The target is a bacterial ESAT-6-like protein, or possibly one domain of it: MNMDDVHREMLQFRAALLDFNTHLGEALNNLETQHAEIAPHWKDEARQHYDEQWTQLHEIARRYVNQESVTHVEFLNSKLDALDRYLHGG

Its binding site is helical, and the binder is a nanobody that starts as: QLQLVESGGGLVQAGGSMRLSCAASRNSSPLIMGWHRQAPGKQRELVAKIMLGIKDYADSVKGRFTISRDNTKNTVYLQMNSLKVEDTAVYYCAAAYTSDEPPYWGQGTQVTVSS

A model of the two together, with the target as the first chain:
């Protein structure tokens, strides 16, 4: 595999990562909406356990969507920019 | 390097609707895309931006404008409804690979809202 092949694969990966992160954010928004809609109709001990597990999942997922995913894409952009300069002088 | 081509501007009556489009260069995949506008005699201001499905709007357009993005086409859209004369401006597409660097700009498209 040469560096032109690496560059092409990295471009494809960036497109896929952007798409994955976008869909993850949309799915999380939908889960947040559905979670809020359940609250007035489900108020027993099983709901308390569900809420504890939801809180753990939600904190991890929202941090990834809002913060870590951005950092990952920016890191990849930095490497693609460096590789592009190596291959094309620009 | 990253090129942006706007389309969809023109003349519209107040209360009307208009949709702007902006296509980024093939294989570019900018992290952030959005729209700014500049009215005569005023500074350029952010209208809306989208990053990984997260949308952000200026207070003056919330509820009236909707930004969306088609990642397969590297194209961002601005749906503008309930247009007011105050929305008259040159609208510029903007895109960036990082949040810390100045964006790339399109050439702009005129939107004129008549009363």
């Amino acid at each position: 595999m040469n560096m032109d092949d690496v560059h092409r694969e990295m471009l494809q990966f960036r497109a896929a990562l952007l798409d994955f992160n976008t869909h993850l954010g949309e799915a999380l928004n939908n889960l947040e909406t559905q979670h809020a809609e359940i609250a007035p109709h489900w108020k027993d001990e099983a709901r308390q356990h569900y809420d504890e597990q939801w809180t753990q999942l939600h904190e991890i997922a929202r941090r990834y969507v809002n913060q870590e995913s951005v950092t990952h894409v920016e890191f990849l952009n930095s490497k693609l920019d460096a590789l592009d300069r190596y291959l094309h002088g620009g | 390097q990253l090129q942006l081509v706007e389309s969809g501007g023109g003349l519209v009556q107040a209360g009307g609707s208009m949709r702007l489009s902006c296509a980024a260069s093939r294989n570019s995949s900018p992290l952030i895309m959005g729209w700014h506008r500049q009215a005569p005699g005023k500074q350029r201001e952010l209208v809306a931006k989208i990053m990984l499905g997260i949308k952000d709007y200026a207070d003056s357009v919330k509820g009236r404008f909707t930004i969306s993005r088609d990642n397969t086409k590297n194209t961002v859209y601005l749906q503008m409804n309930s247009l007011k004369v105050e929305d008259t401006a040159v609208y510029y597409c903007a895109a960036a690979y990082t949040s810390d660097e100045p964006p790339y700009w399109g050439q702009g498209t005129q939107v004129t809202v008549s009363s």

The site spans two target stretches, Leu11 to Asn29 and Val65 to Asp81. The nanobody meets them with its loops, CDR1, CDR2 and CDR3, and with framework residue Asn71. All mutations are in the nanobody, and numbering is sequential along each chain. However plausible they look, the structures and binding effects here are computed, not measured. Each mutant is compared with the baseline, the best design so far.

## Thr98Trp

In CDR3, Thr98 rests against the target's Glu74. What happens with a much larger tryptophan?

Prediction: A large gain, and Thr98Trp joins the baseline. Trp98 contacts Glu74, Asn77, Ser78 and Asp81, hydrogen-bonding to Ser78 and the Glu74 backbone. Its broad ring probably covers helix surface that threonine cannot reach.

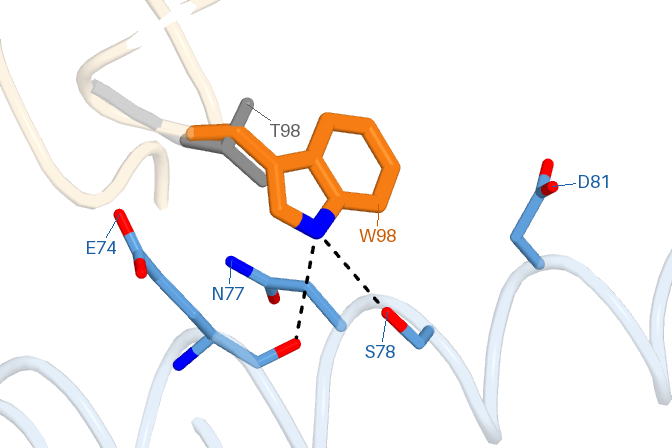
Thr98Trp, with the old side chain gray, the new one orange, and target Glu74, Asn77, Ser78 and Asp81 blue. Each close-up shows one of several predicted models, with close polar atoms joined by dashes; the text goes by what most predictions agree on, which may be fewer bonds.

## Pro30Lys

Pro30 in CDR1 only grazes the target's Leu18. How does lysine fare there?

Prediction: The loss is large, and the mutant cannot be placed reliably on the target. Proline restricts the backbone, so it may matter mainly for loop shape.

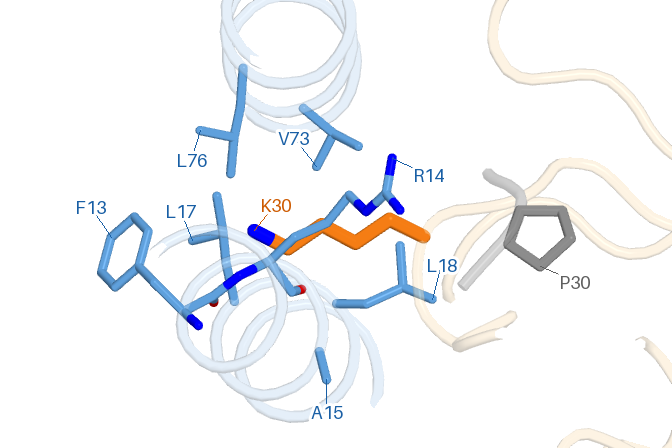
Pro30Lys, overlaid on the baseline pose, near target Arg14, Leu18 and Val73.

## Leu31Gly and Gly53Asn

Leu31 in CDR1 lies against the target's Val73 and Glu74, while Gly53 in CDR2 brushes Thr22. What if they become glycine and asparagine?

Prediction: Together they bring a large loss, with no dependable pose. Removing leucine's hydrophobic contact is a possible cause, though this mutant alone cannot separate the mutations.

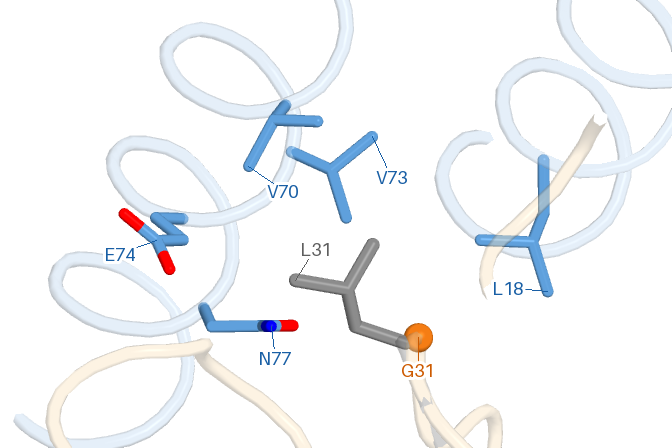
Leu31Gly, overlaid on the baseline pose, near target Val70, Val73 and Glu74.

## Tyr97Leu

Tyr97 in CDR3 touches the target's Arg14 and Asn77, and its backbone hydrogen-bonds to Asn77. What does leucine do here?

Prediction: It causes a large loss and leaves the binding mode uncertain. A flat aromatic ring may fit this spot better than a branched side chain.

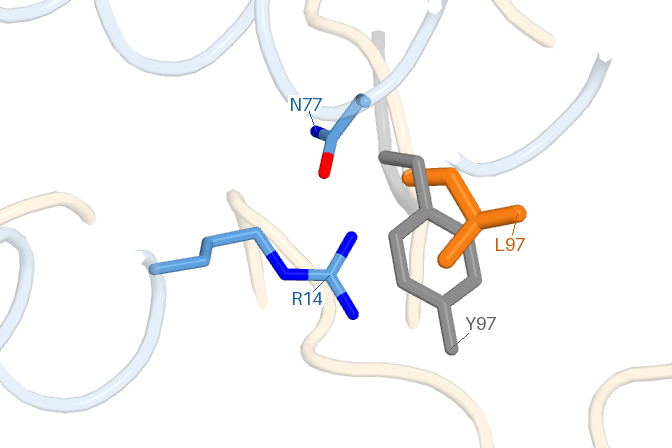
Tyr97Leu beside target Arg14 and Asn77.

## Asn27Phe and Tyr97Leu

Asn27 in CDR1 hydrogen-bonds through its backbone to the target's Arg14. What if it becomes phenylalanine while leucine replaces Tyr97, beside Arg14 and Asn77?

Prediction: Again the loss is large, and no convincing complex emerges. Tyr97Leu does this alone, so all that shows is that Asn27Phe fails to rescue it.

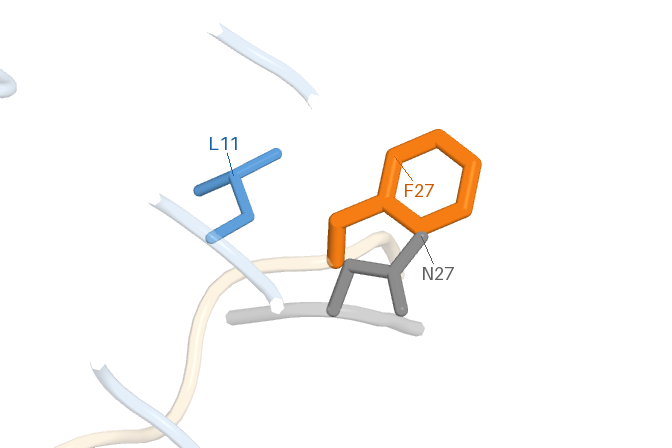
Asn27Phe, overlaid on the baseline pose, near target Leu11.

## Tyr97Asp

What follows when Tyr97, against the target's Asn77 and positively charged Arg14, becomes a negative aspartate?

Prediction: A large loss, without a trustworthy pose. Any attraction to Arg14 apparently cannot replace the ring, in keeping with the leucine result.

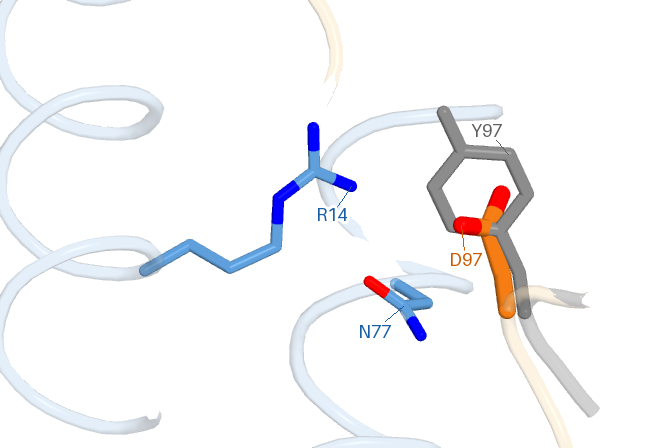
Tyr97Asp, overlaid on the baseline pose, with target Arg14 and Asn77.

## Gly53Asn

Gly53 hardly reaches the target's Thr22. What does asparagine do on its own?

Prediction: It yields a gain, and the baseline now carries Gly53Asn with Thr98Trp. Asn53 settles against the target's Gly25 and hydrogen-bonds to its backbone, although nanobody Leu52 loses contact with target Val70. Having no side chain, Gly25 probably leaves room for the amide. This also points to Leu31Gly as the likely problem in the earlier pair.

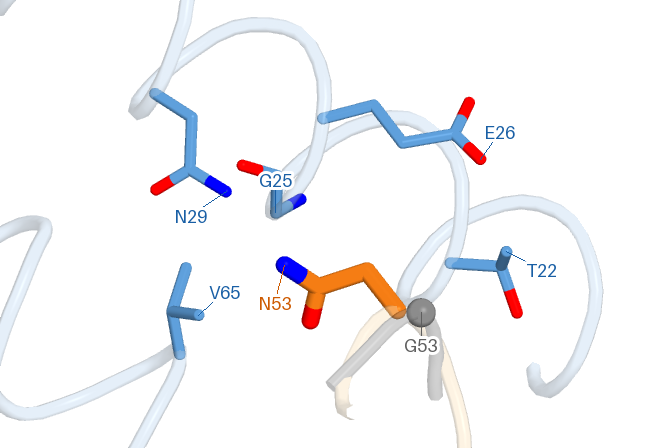
Gly53Asn among target Thr22, Gly25, Glu26 and Asn29.

## Ser28Tyr and Asn53His

The backbone of Ser28 in CDR1 hydrogen-bonds to the target's Arg14, and Asn53 bonds to Gly25. How do tyrosine and histidine compare?

Prediction: The pair suffers a large loss, and its placement is unresolved. Either ring could crowd a close approach to the helix, but neither mutation is tested alone.

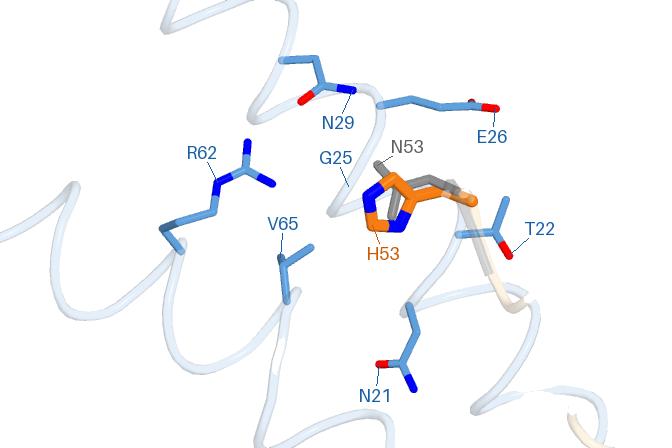
Asn53His near target Thr22, Gly25 and Glu26.

## Ser29Phe

Ser29 in CDR1 sits against the target's Arg14. What is the effect of phenylalanine?

Prediction: A large loss follows. There is no reliable pose to explain it, but the ring may be too bulky where the loop meets Arg14.

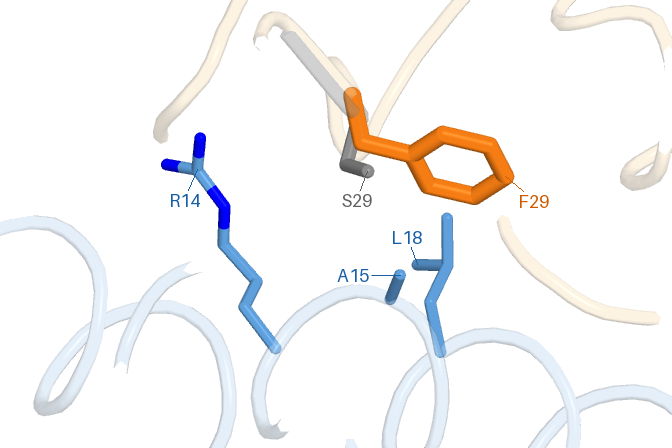
Ser29Phe, overlaid on the baseline pose, with target Arg14, Ala15 and Leu18.

## Trp98Arg

Trp98 covers the target's Glu74, Asn77 and Asp81, hydrogen-bonding to Ser78 and the Glu74 backbone. How does arginine fare on this acidic patch?

Prediction: The mutation brings a large loss. Arg98 keeps only a contact with Glu74, suggesting that ring shape counts for more here than opposite charge.

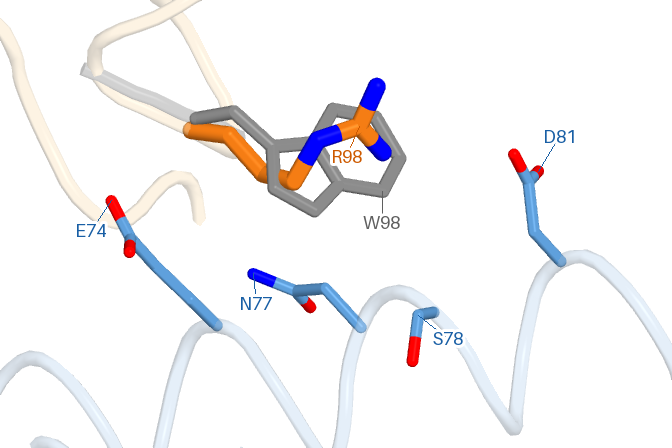
Trp98Arg facing target Glu74, Asn77, Ser78 and Asp81.

## Trp98Tyr and Ser99Arg

Trp98 reaches from the target's Glu74 to Asp81, and its CDR3 neighbour Ser99 hydrogen-bonds to Glu74 through both backbone and side chain. What if they become tyrosine and arginine?

Prediction: The result is a gain, and both mutations enter the baseline alongside Gly53Asn. Tyr98 lies against Glu74 and Asn77, hydrogen-bonding to Asp81 and the backbones of Asn77 and Ser78. Arg99 keeps the backbone bond, touches Val70 and Glu74, and forms a salt bridge with Glu74. Retaining a ring while adding a charge pair probably suits this patch, though neither mutation can be credited separately.

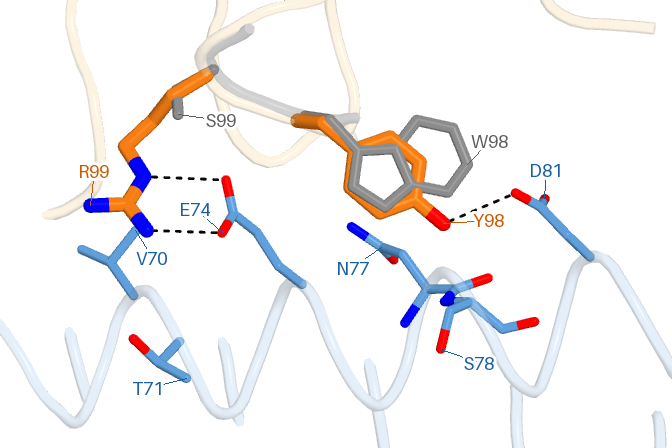
Trp98Tyr and Ser99Arg with target Val70, Glu74, Asn77, Ser78 and Asp81.

## Asn53Gly and Tyr98Asn

In this baseline, Asn53 simply rests on the target's Gly25, while Tyr98 spans Glu74 to Asp81. What comes of restoring Gly53 and putting asparagine at 98?

Prediction: A large loss. Gly53 only skims Thr22, and Asn98 touches just Glu74. Both positions give up contacts, so both may contribute.

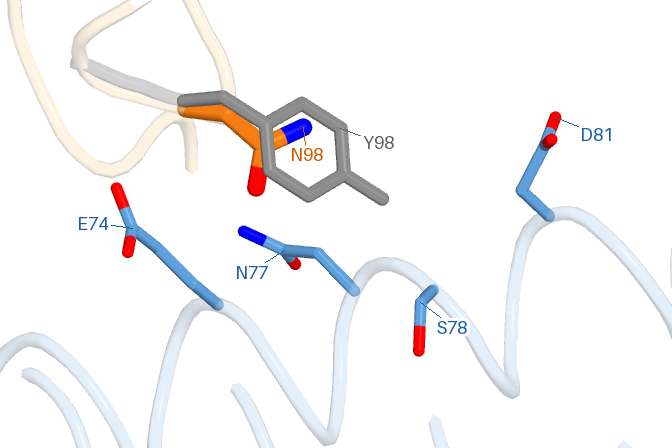
Tyr98Asn beside target Glu74, Asn77, Ser78 and Asp81.

## Ser29Arg

What happens when Ser29, still against the target's Arg14, becomes arginine?

Prediction: This mutant shows a large loss and no well-defined pose. Repulsion from Arg14 is possible, but neutral phenylalanine also loses here, making size the simpler explanation.

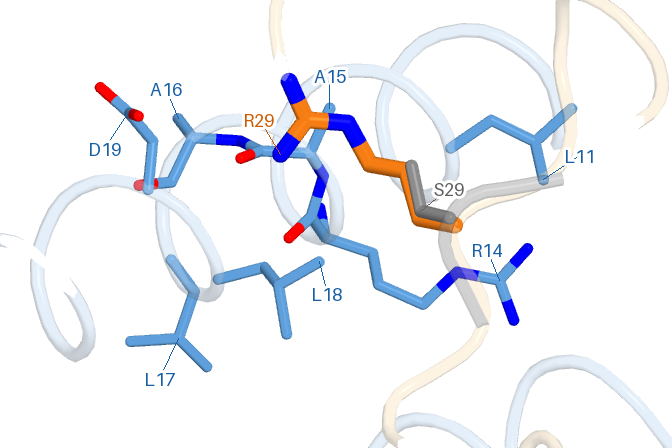
Ser29Arg, overlaid on the baseline pose, near target Leu11, Arg14, Ala15 and Leu18.

## Tyr97Leu and Tyr98Ser

Both tyrosines contact the target's Asn77, with Tyr98 also engaging Glu74, Ser78 and Asp81. How do leucine and serine perform instead?

Prediction: They produce a large loss. Leu97 keeps the Asn77 contact and backbone bond, but Ser98 reaches only Glu74. CDR1 contacts shift too: Ser28 loses its bond to target Arg14, the Ser29 backbone bonds to Asn77, and Leu31 picks up Val70. Losing Tyr98's hydrogen bonds probably hurts, though Tyr97Leu is already costly alone.

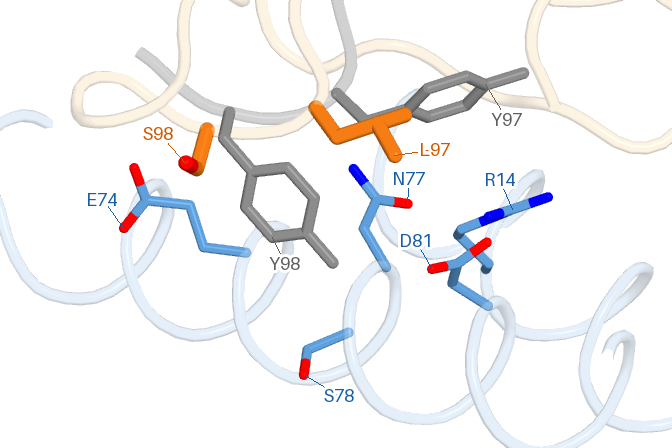
Tyr97Leu and Tyr98Ser with target Arg14, Glu74, Asn77 and Asp81.

## Pro30Trp and Leu52Ser

Pro30 makes only glancing contact with the target's Leu18, while Leu52 in CDR2 lies across Leu18, Asn21 and Ser69. What if they become tryptophan and serine?

Prediction: The outcome is a large loss, with no settled position on the target. Tryptophan may distort CDR1, and serine may leave Leu18 without a hydrophobic partner, but the two effects cannot be separated.

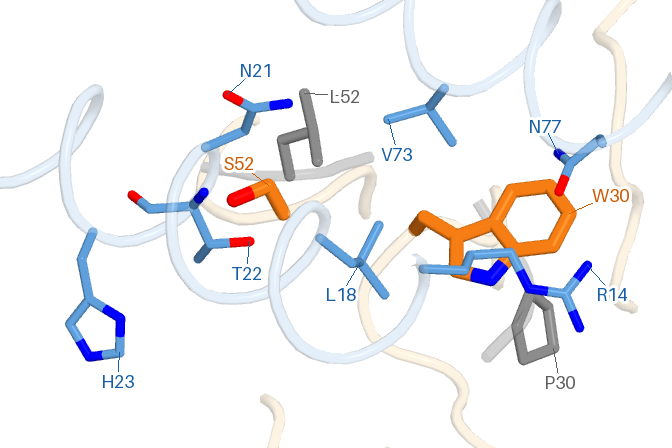
Pro30Trp and Leu52Ser, overlaid on the baseline pose, near target Arg14, Leu18, Asn21 and Val73.

## Leu31Phe

Leu31 nestles against the target's Val73 and Glu74. What does the larger phenylalanine do?

Prediction: A loss, even though Phe31 keeps those contacts and adds Leu18 and Val70. The contacts do not explain this; the rigid ring may fit less comfortably than leucine.

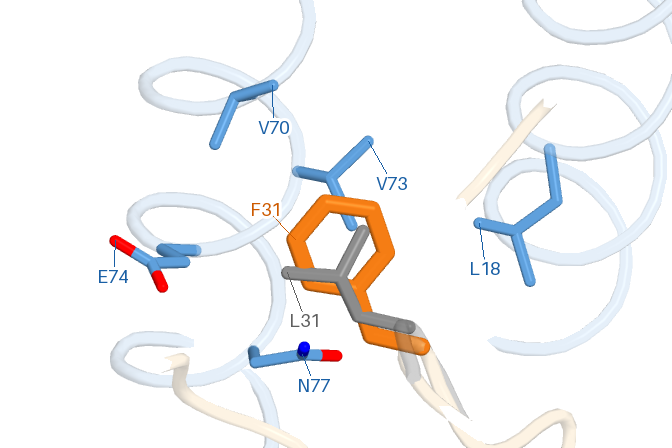
Leu31Phe among target Leu18, Val70, Val73 and Glu74.

## Asn53Val and Tyr98Ser

Asn53 sits on the target's Gly25, and Tyr98 engages Glu74, Asn77, Ser78 and Asp81. How do valine and serine compare?

Prediction: This pair brings a loss. Val53 touches the target's Thr22, Gly25 and Glu26, but Ser98 meets only Glu74. The wider contact at 53 probably cannot make up for the missing ring and hydrogen bonds at 98, though neither mutation is tested alone.

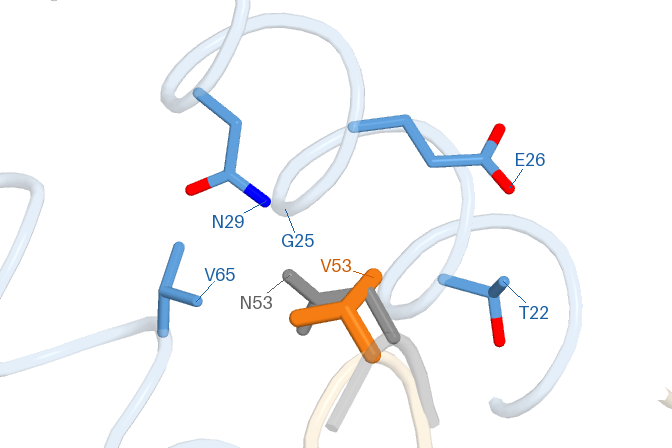
Asn53Val beside target Thr22, Gly25 and Glu26.

## The best design

Gly53Asn, Thr98Tyr and Ser99Arg together give the best design, a large predicted gain over the start. Its interface is modelled with moderate confidence, and its sequence is: QLQLVESGGGLVQAGGSMRLSCAASRNSSPLIMGWHRQAPGKQRELVAKIMLNIKDYADSVKGRFTISRDNTKNTVYLQMNSLKVEDTAVYYCAAAYYRDEPPYWGQGTQVTVSS

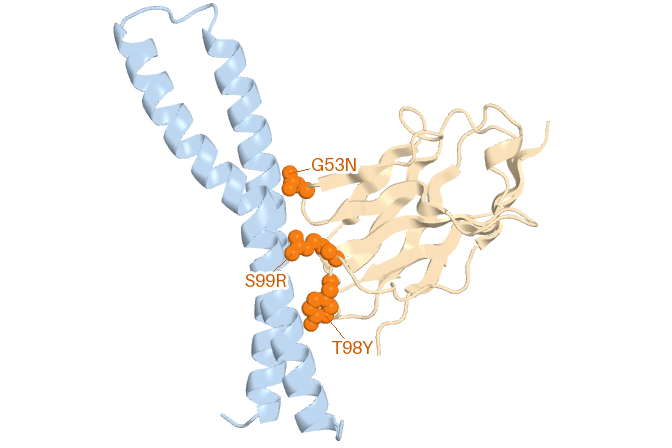
The final complex, with the target pale blue, the nanobody pale orange, and the side chains of Asn53, Tyr98 and Arg99 as orange spheres.

## What does this target want from a binder?

The predictions favor aromatic rings in CDR3 against the target helix from Glu74 to Asp81: tyrosine at 97, and at 98 a ring that can also hydrogen-bond, either tryptophan or tyrosine. Alongside Tyr98, they favor arginine at 99, paired with target Glu74. Leucine or aspartate at 97 gives predicted losses, as does every mutant with arginine, asparagine or serine at 98.

In CDR1, the predictions favor keeping the backbone bonds from Asn27 and Ser28 to target Arg14, a small side chain at 29, proline at 30 and leucine at 31. Every mutant that adds bulk to this loop loses, as does the one that strips Leu31 down to glycine. In CDR2, they favor asparagine at 53 against target Gly25, and probably a hydrophobic Leu52 on target Leu18. Nanobody Met51 and Asn71 also touch the target, but their preferences are untested.